A minibinder against a Lactobacillus Lj965 prophage protein

The site on this target, a protein from the Lactobacillus prophage Lj965, poses a problem of mixed chemistry. Aromatic and aliphatic side chains from strands and a short helical stretch lie among loops bearing acids, amides and lysines. A binder has to cover the oily surface without stranding polar groups, its own or the target's, away from water. All structures and binding effects described here are computed, and none has been measured.

Target sequence (possibly one domain of the protein): MDSLFKIYWFEVKFQDKDSSKTRPIVTIIFNNEALSFEVLGVYSIKDKYKTNPYYKSFMYEVKDWQQANFKEPSFINIARPMEIPFTALIGKKYGGSLTTKDVQGLMNLYNNYWLAR

Starting binder: SASSDRELFKFEIRNVLPRDPEKFEAALSGLSGPDREAFKEAAASLPPEQREAFLKVYERVERAAARR

Modelled complex:
Amino acid sequence: MDSLFKIYWFEVKFQDKDSSKTRPIVTIIFNNEALSFEVLGVYSIKDKYKTNPYYKSFMYEVKDWQQANFKEPSFINIARPMEIPFTALIGKKYGGSLTTKDVQGLMNLYNNYWLAR
Amino acid sequence: SASSDRELFKFEIRNVLPRDPEKFEAALSGLSGPDREAFKEAAASLPPEQREAFLKVYERVERAAARR
Repeated sequence: MDSLFKIYWFEVKFQDKDSSKTRPIVTIIFNNEALSFEVLGVYSIKDKYKTNPYYKSFMYEVKDWQQANFKEPSFINIARPMEIPFTALIGKKYGGSLTTKDVQGLMNLYNNYWLAR
Repeated sequence: SASSDRELFKFEIRNVLPRDPEKFEAALSGLSGPDREAFKEAAASLPPEQREAFLKVYERVERAAARR
């Protein structure tokens, strides 16, 4: 799909602070029936996420993060897909695309995780 | 705007417009003028059938906006 595995900067509001944070998301599936994208959140590698085995089971470490225009080493959370309507990405800043290596690695982890469930 | 993803706009013209023209038109109507123009610019590189289908909707939306 031409518009999959692309990164968009998406504003996510958090209620517990004056926090409206722009966060990278990755498109992975387009649902033709719902006219929606399935997207995954991108997270900076933080010390607490690096050392906790729980996170390693569902956080994909991006290998070519510089080529995808991320500012720092990053994880993609494959365990919490979001479905957003096709209108949600209109006007959002385009960030880049995952490399073929990272697309393959991401979807291998995604499929293995959800197949075991 | 210049940071908008032209490939996304082409994808949506190809995959949303033919499946639900009414929802596509409503979405287009809700956009700012610059965002609608960005869709039109992206449509210029589509095959003629897809471009013509989009322009029909675009013209209708722009005509409705102008009647305000």

The binder has four helices. The first lies across the target's Y8, F30, L35, F37, F86, L89 and I90, while the second and third add contacts around target F86 and I90. Every edit is to the binder and is made on the incumbent, the best design so far.

Round 1. S4A+F11L+E12I+Y58F is predicted to strengthen binding. In helix 1, isoleucine replaces an acid against target F86 and I90, which plausibly suits these nonpolar neighbors better. A4 rests on target Y94, whereas serine only grazed G91, and L11 keeps the phenylalanine's contacts with target M1, S3, F30 and F37. Position 58, in helix 4, stays clear of the target. Binder L8 and N15 gain contacts with target Y8 and F30 respectively, while E7 loses a backbone hydrogen bond to target S3. No single edit can claim the gain, and all four pass into the new incumbent.

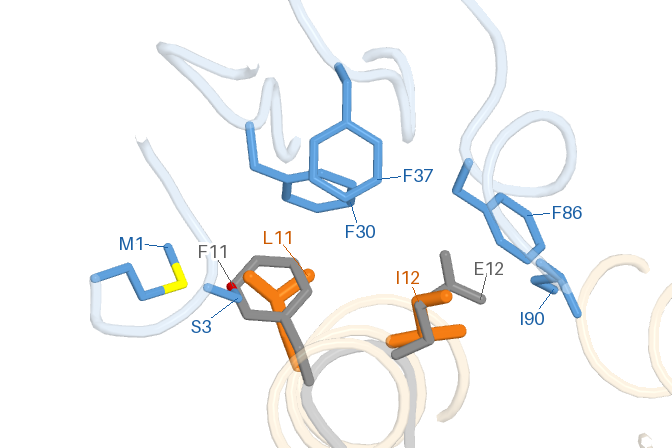
F11L and E12I beside target M1, S3, F30, F37, F86 and I90, with old side chains in gray, new ones in orange and target residues in blue. Dashes in these pictures mark polar contacts in a single prediction; only those that persist from model to model count as bonds in the text.

Round 2. The calculation disfavors L11F+F39Y. The restored phenylalanine meets target S3, F30 and F37 but not M1. In helix 3, Y39 lies against target I90 as F39 did, now bringing a hydroxyl toward a nonpolar side chain. Either change could be costly, and the incumbent stays.

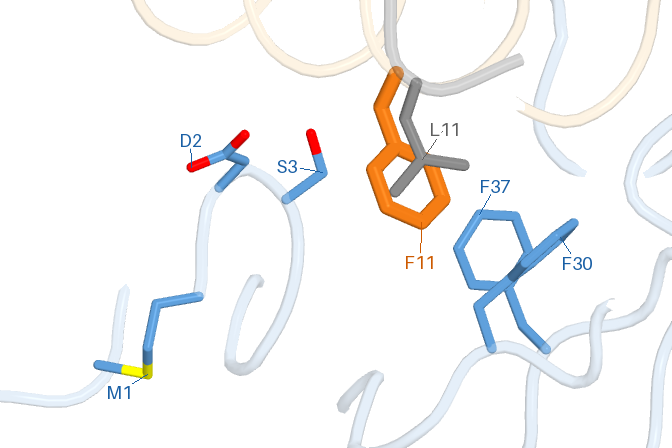
L11F near target M1, D2, S3, F30 and F37.

Round 3. I12Q+V16Q is predicted to bind much more weakly, and the variant cannot be placed reliably on the target. In the incumbent, I12 covers target F86 and I90, and V16, one helical turn along, covers L35 and F86. Two amides here would probably give up water without finding hydrogen-bond partners in return.

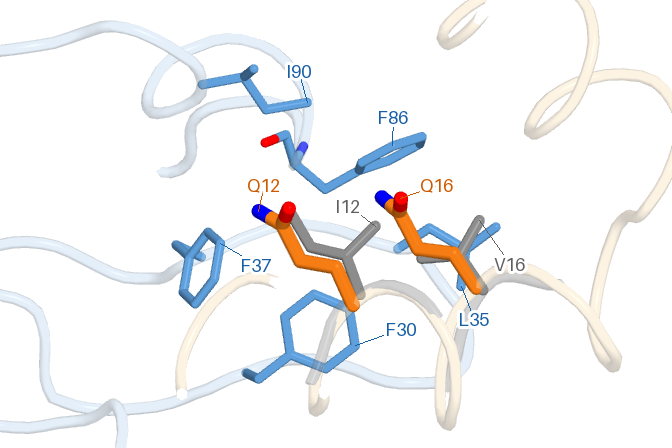
V16Q and I12Q laid onto the earlier design's pose, with target F30, L35, F37, F86 and I90.

Round 4. E7M+L8D+D20E+K23R is strongly disfavored and yields no dependable bound structure. The likeliest cause is L8D, which puts a short, charged side chain where leucine nestles among target Y8, F37 and L89. The other edits remove an acid near target D2, lengthen a loop residue that only brushes L35, and alter a helix 2 contact with F86. Their separate effects cannot be read.

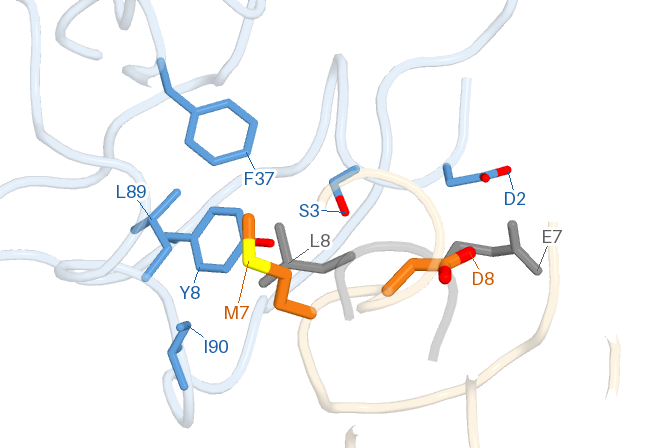
L8D and E7M with target D2, S3, Y8, F37, L89 and I90.

Round 5. E7Y+L8Y+N15D+F39L is predicted to weaken binding sharply. The binder shifts, and its new tyrosine at position 8 lies against target Y94, away from the leucine's partners. Y7 finds no lasting contact, while L39 still touches target I90. D15 leaves target F30 for M1 and hydrogen bonds with D2 and S3, at the price of sitting near the like charge of D2. Binder L11 loses target F30 and F37, and K23 loses F86. The new contacts apparently do not repay the loss of this aromatic surface.

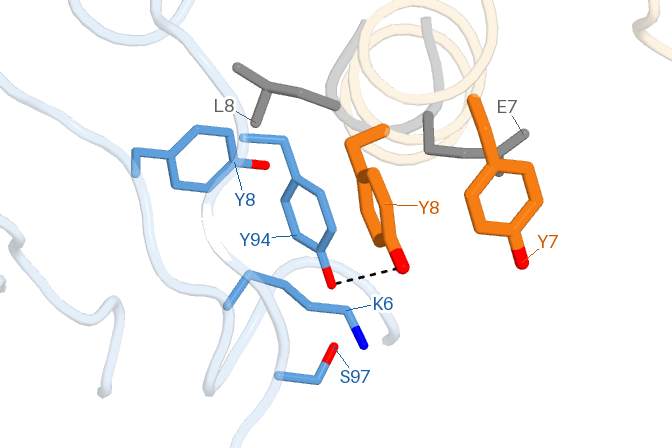
L8Y and E7Y with target K6, Y8, Y94 and S97, the old binder laid onto the new pose.

Round 6. For L11M+N15W, the calculation gives much weaker binding. Methionine keeps the contacts with target M1, S3, F30 and F37, while tryptophan lies against N32 instead of the F30 that asparagine touched. Binder K23 gains target L35, and E7 is no longer close to target D2. The large ring may fit poorly, and methionine's flexibility may cost something, but the contacts do not explain so large a drop.

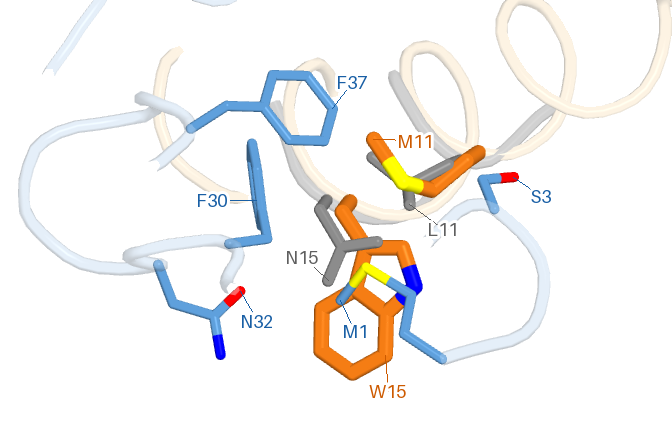
L11M and N15W among target M1, S3, F30, N32 and F37.

Round 7. D5L+N15D is heavily disfavored, with no credible placement of the binder. In the incumbent, D5 leans on target Y94 and N15 on F30. Aspartate at 15 would put a charge beside that aromatic ring and near target D2, and it also appears in the disfavored variant of round 5. Losing D5 could matter too, since aspartate often stabilizes the first turn of a helix.

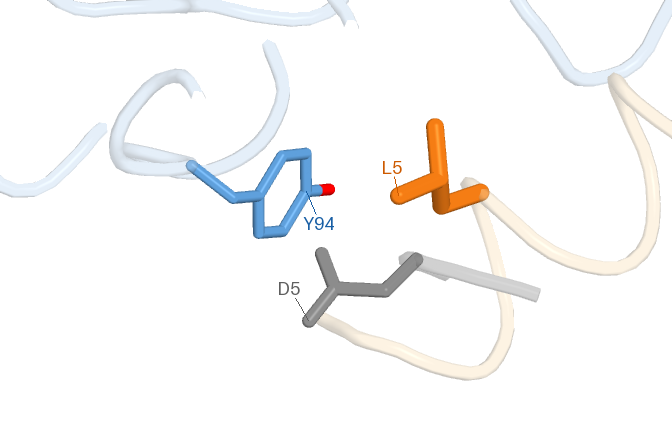
D5L beside target Y94.

Round 8. A4E+D20N is predicted to weaken binding. E4 keeps the contact with target Y94 and adds a salt bridge to K6, while N20 loses the loop's faint touch on target L35. The contacts do not account for the loss, though an exposed salt bridge often earns little because both charges are already well hydrated.

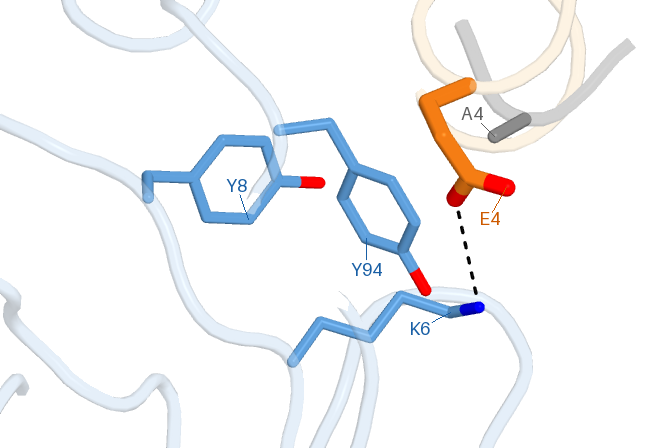
A4E with target K6, Y8 and Y94, the old binder laid onto the new pose.

Round 9. The calculation also goes against A4H+D5S. Histidine rests on target Y94 as alanine did, but serine at 5 no longer holds the aspartate's contact with that ring. The larger residue at 4 finds no new partner, so the edits seem to give up contact for no return.

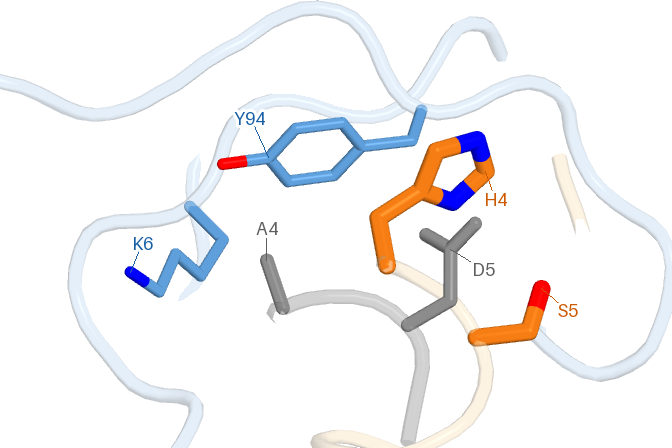
A4H and D5S near target K6 and Y94.

Round 10. A4E+L8E+F9L+L31F is predicted to bind far more weakly, and its position on the target is uncertain. As in round 4, an acid replaces the leucine that sits among target Y8, F37 and L89, which is the most plausible liability. F9L and the loop edit L31F also reshape residues that cover target I90, and A4E changes the contact with Y94, so the blame may be shared.

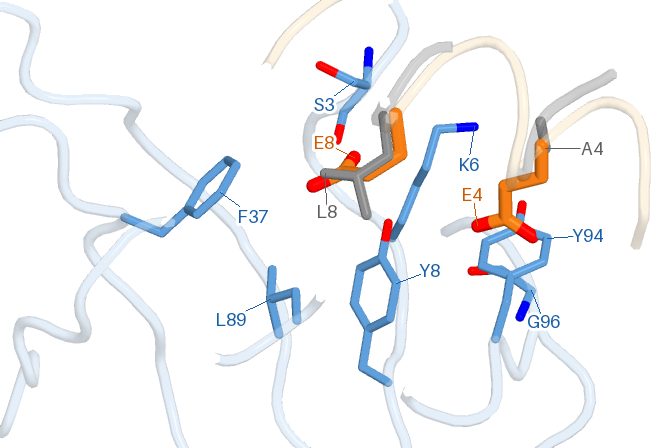
L8E and A4E laid onto the earlier design's pose, with target S3, K6, Y8, F37, L89, Y94 and G96.

Round 11. E7D+L8M+K23S+F39H greatly weakens predicted binding and leaves no trustworthy model of the complex. Position 8 stays nonpolar but loses leucine's branched shape, and position 7 remains acidic near target D2. Serine at 23 removes the long chain that lay on target F86, and histidine at 39 offers I90 a more polar ring. Several modest losses of nonpolar contact may be adding up.

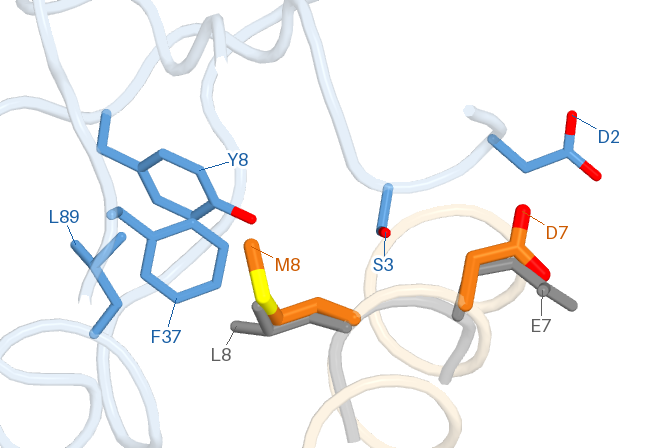
L8M and E7D with target D2, S3, Y8, F37 and L89.

Round 12. The calculation strongly disfavors L8I+V16L. The binder moves so that I8 meets target F37, F86 and I90, leaving Y8 and L89, and L16 keeps target L35 but loses F86. Binder S1 and D5 gain hydrogen bonds to the backbone of target K92 and G91 respectively, and D5 reaches I90. Meanwhile binder L11 loses target S3, I12 loses I90 and N15 loses F30. Both edits preserve hydrophobicity, so the result suggests that side-chain shape matters on this face of the helix.

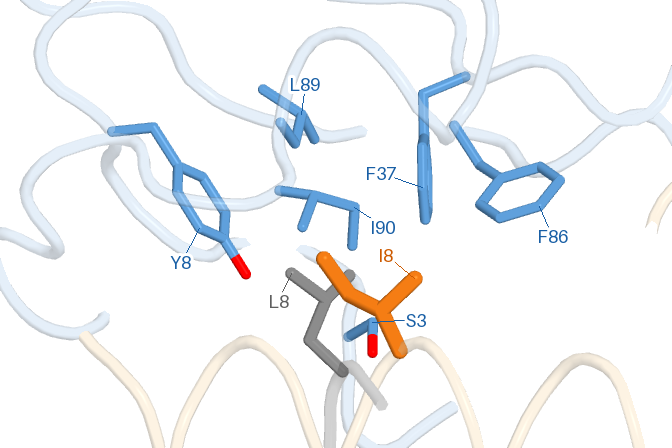
L8I among target S3, Y8, F37, F86, L89 and I90.

Round 13. D5R+N15M is predicted to bind more weakly. Methionine maintains the contact with target F30, but arginine, like serine in round 9, fails to hold Y94. Binder E7 regains its backbone hydrogen bond to target S3 and is no longer close to D2, yet that is not enough. Replacing D5 is a reasonable suspect, although that change is not tested alone.

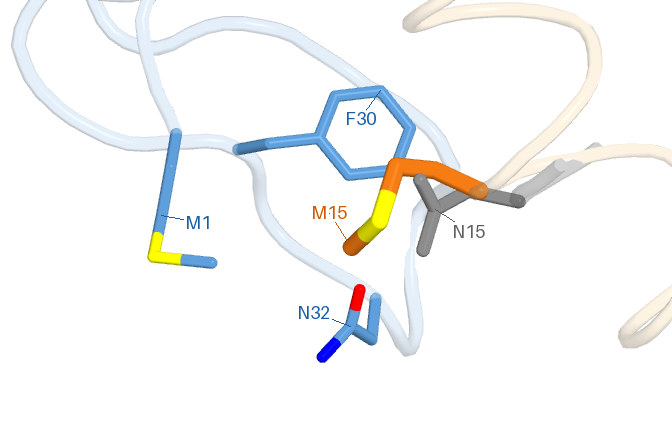
N15M near target M1, F30 and N32.

Round 14. A4D+I12M+K23I+A27Y is disfavored by a wide margin, with no reliable binding arrangement. In the incumbent, I12 and the helix 2 residues K23 and A27 all touch target F86. Changing them together, with a tyrosine in the space of an alanine, may crowd that ring. A4D also brings a charge next to target Y94.

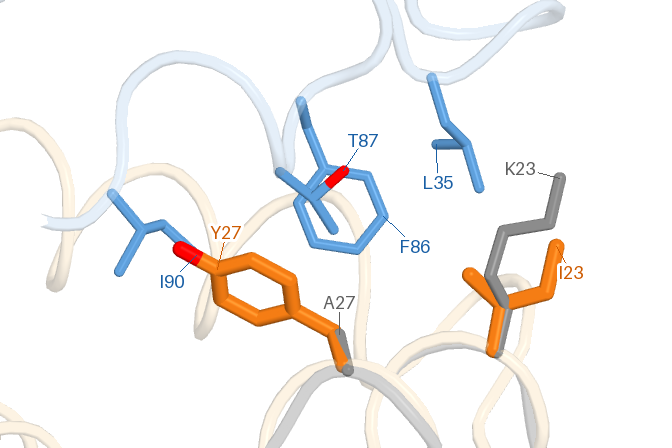
A27Y and K23I laid onto the earlier design's pose, with target L35, F86, T87 and I90.

Round 15. A large loss of binding is predicted for L11V+R19Y. Valine touches only target S3, giving up M1, F30 and F37, and tyrosine loses the arginine's contacts with target N32 and L35. Position 11 appears to need a side chain long enough to reach the aromatic pair, though the loss at 19 may contribute.

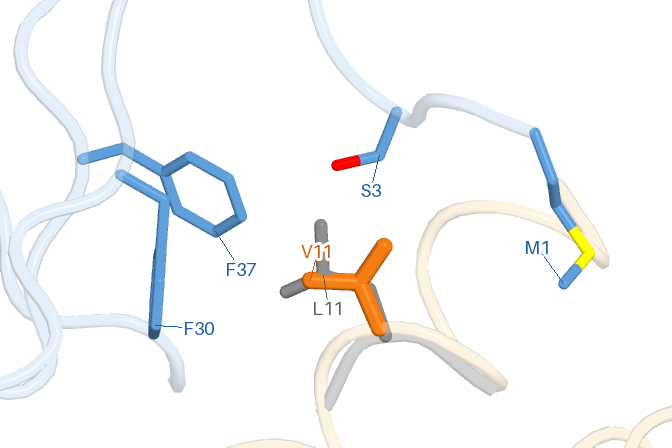
L11V with target M1, S3, F30 and F37.

Round 16. L11F+R68Q is predicted to bind more tightly. F11 meets target S3, F30 and F37 but not M1, and position 68, at the binder's C terminus, makes no lasting contact before or after. The binder shifts: S1 forms a backbone hydrogen bond with target K92, and D5 lies against I90 while bonding to the backbone of G91. Binder L8 loses target Y8, I12 loses I90 and N15 loses F30. Similar hydrogen bonds appear in round 12, so they alone do not explain the gain. The contrast with round 2 suggests that F39Y is the liability there, but an indirect effect of R68Q cannot be excluded. Both edits are carried into the new incumbent.

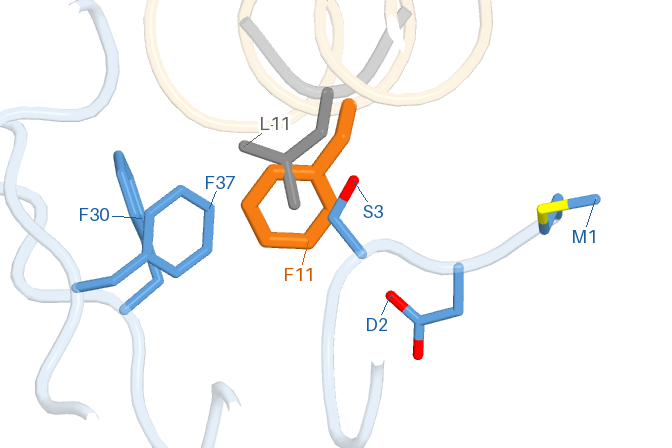
L11F beside target M1, D2, S3, F30 and F37.

Round 17. E37Q+F39Y is predicted to weaken binding greatly. Position 37, in helix 3, has no stable target contact in either form. The incumbent's F39 now rests on target F86, but Y39 lies against I90 and the binder shifts again. Binder L8, V16 and R19 regain target Y8, F86 and L35 respectively, while S1 and D5 lose their hold on the target's I90, G91 and K92. The added hydroxyl may be hard to accommodate in the incumbent's arrangement.

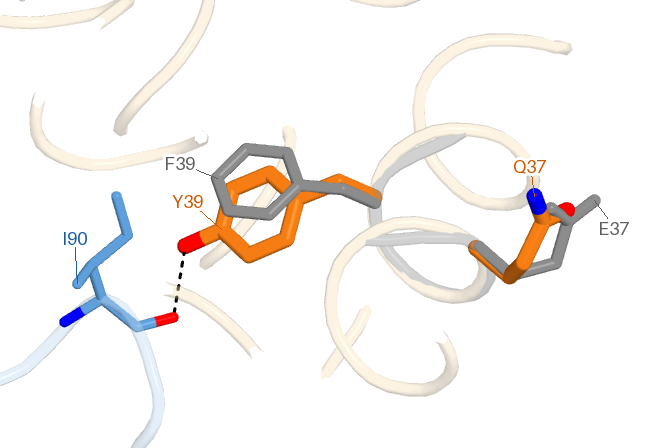
F39Y and E37Q with target I90, the old binder laid onto the new pose.

Round 18. R14E+F39Y is disfavored by the calculation. Glutamate loses the arginine's slight contact with target M1, and Y39 only skims the F86 that phenylalanine lay against. F39Y now appears in three disfavored variants with different companions, which supports, without proving, a preference for the plain phenyl ring.

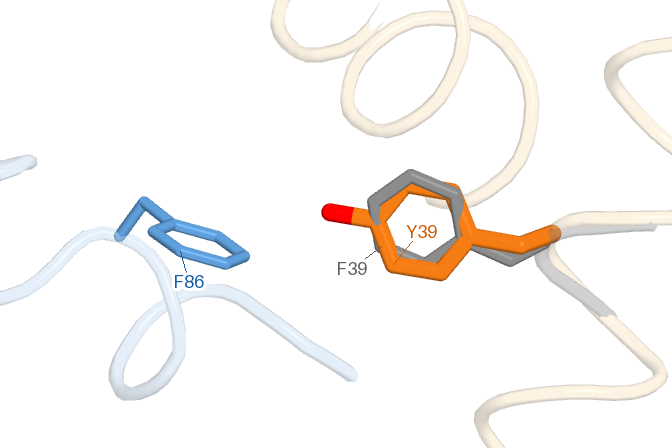
F39Y beside target F86.

Round 19. E7V+I12L+D35E+F39L is predicted to bind much more weakly. V7 only grazes target D2 and S3, and L12 keeps the isoleucine's contacts with F30 and F86. The clearer losses are in helix 3, where E35 scarcely meets the target I90 that D35 covered and L39 falls away from F86. Binder L31 picks up target F86, apparently without making up the difference.

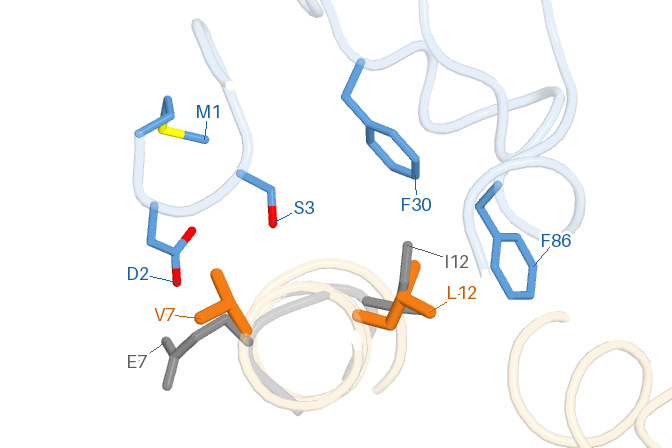
I12L and E7V with target M1, D2, S3, F30 and F86.

The best design overall is the incumbent from round 16. It differs from the start by S4A+E12I+Y58F+R68Q, with position 11 back at phenylalanine. It is predicted to bind far more tightly than the start, and its interface is modelled with confidence.

Final binder: SASADRELFKFIIRNVLPRDPEKFEAALSGLSGPDREAFKEAAASLPPEQREAFLKVFERVERAAARQ

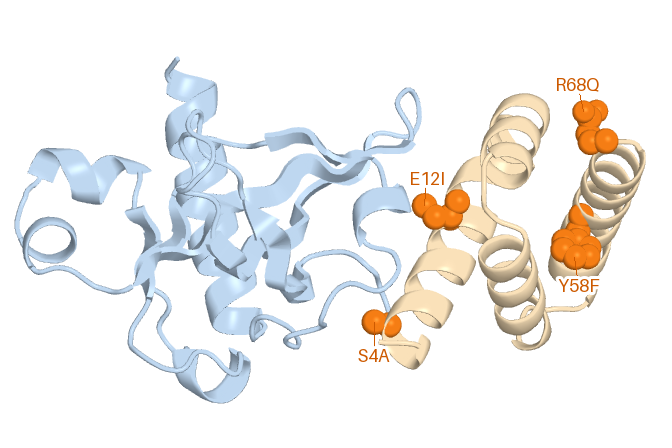
The whole final complex, with the target in pale blue, the binder in pale orange and the side chains that differ from the start as orange spheres.

For this target, the predictions favor a closely fitted nonpolar face on helix 1. Binder L8 meets target F37 and L89, F9 covers I90, F11 reaches S3, F30 and F37, I12 spans F30 and F86, and V16 touches F30 and L35. Leucine at 11 also serves in a favored design. From helix 3, binder F39 covers target F86 and D35 lies against I90. At the edges, the favored design has a small A4 against target Y94, with S1 and D5 hydrogen bonded to the backbone of target K92 and G91. At the other end of the site, binder K23 lies along target L35, bonds to the backbone of N32 and E33, and forms a salt bridge with E33.

The calculation disfavors variants with acids at binder position 8 or 15, glutamines at 12 and 16, a short side chain at 11, or a replacement for D5 or F39. Every variant that replaces L8 fares much worse, even with isoleucine or methionine. Because the edits come in groups, these preferences are inferences. Together they favor preserving the fit around target F30, F37, F86 and I90 over adding polar contacts at the rim.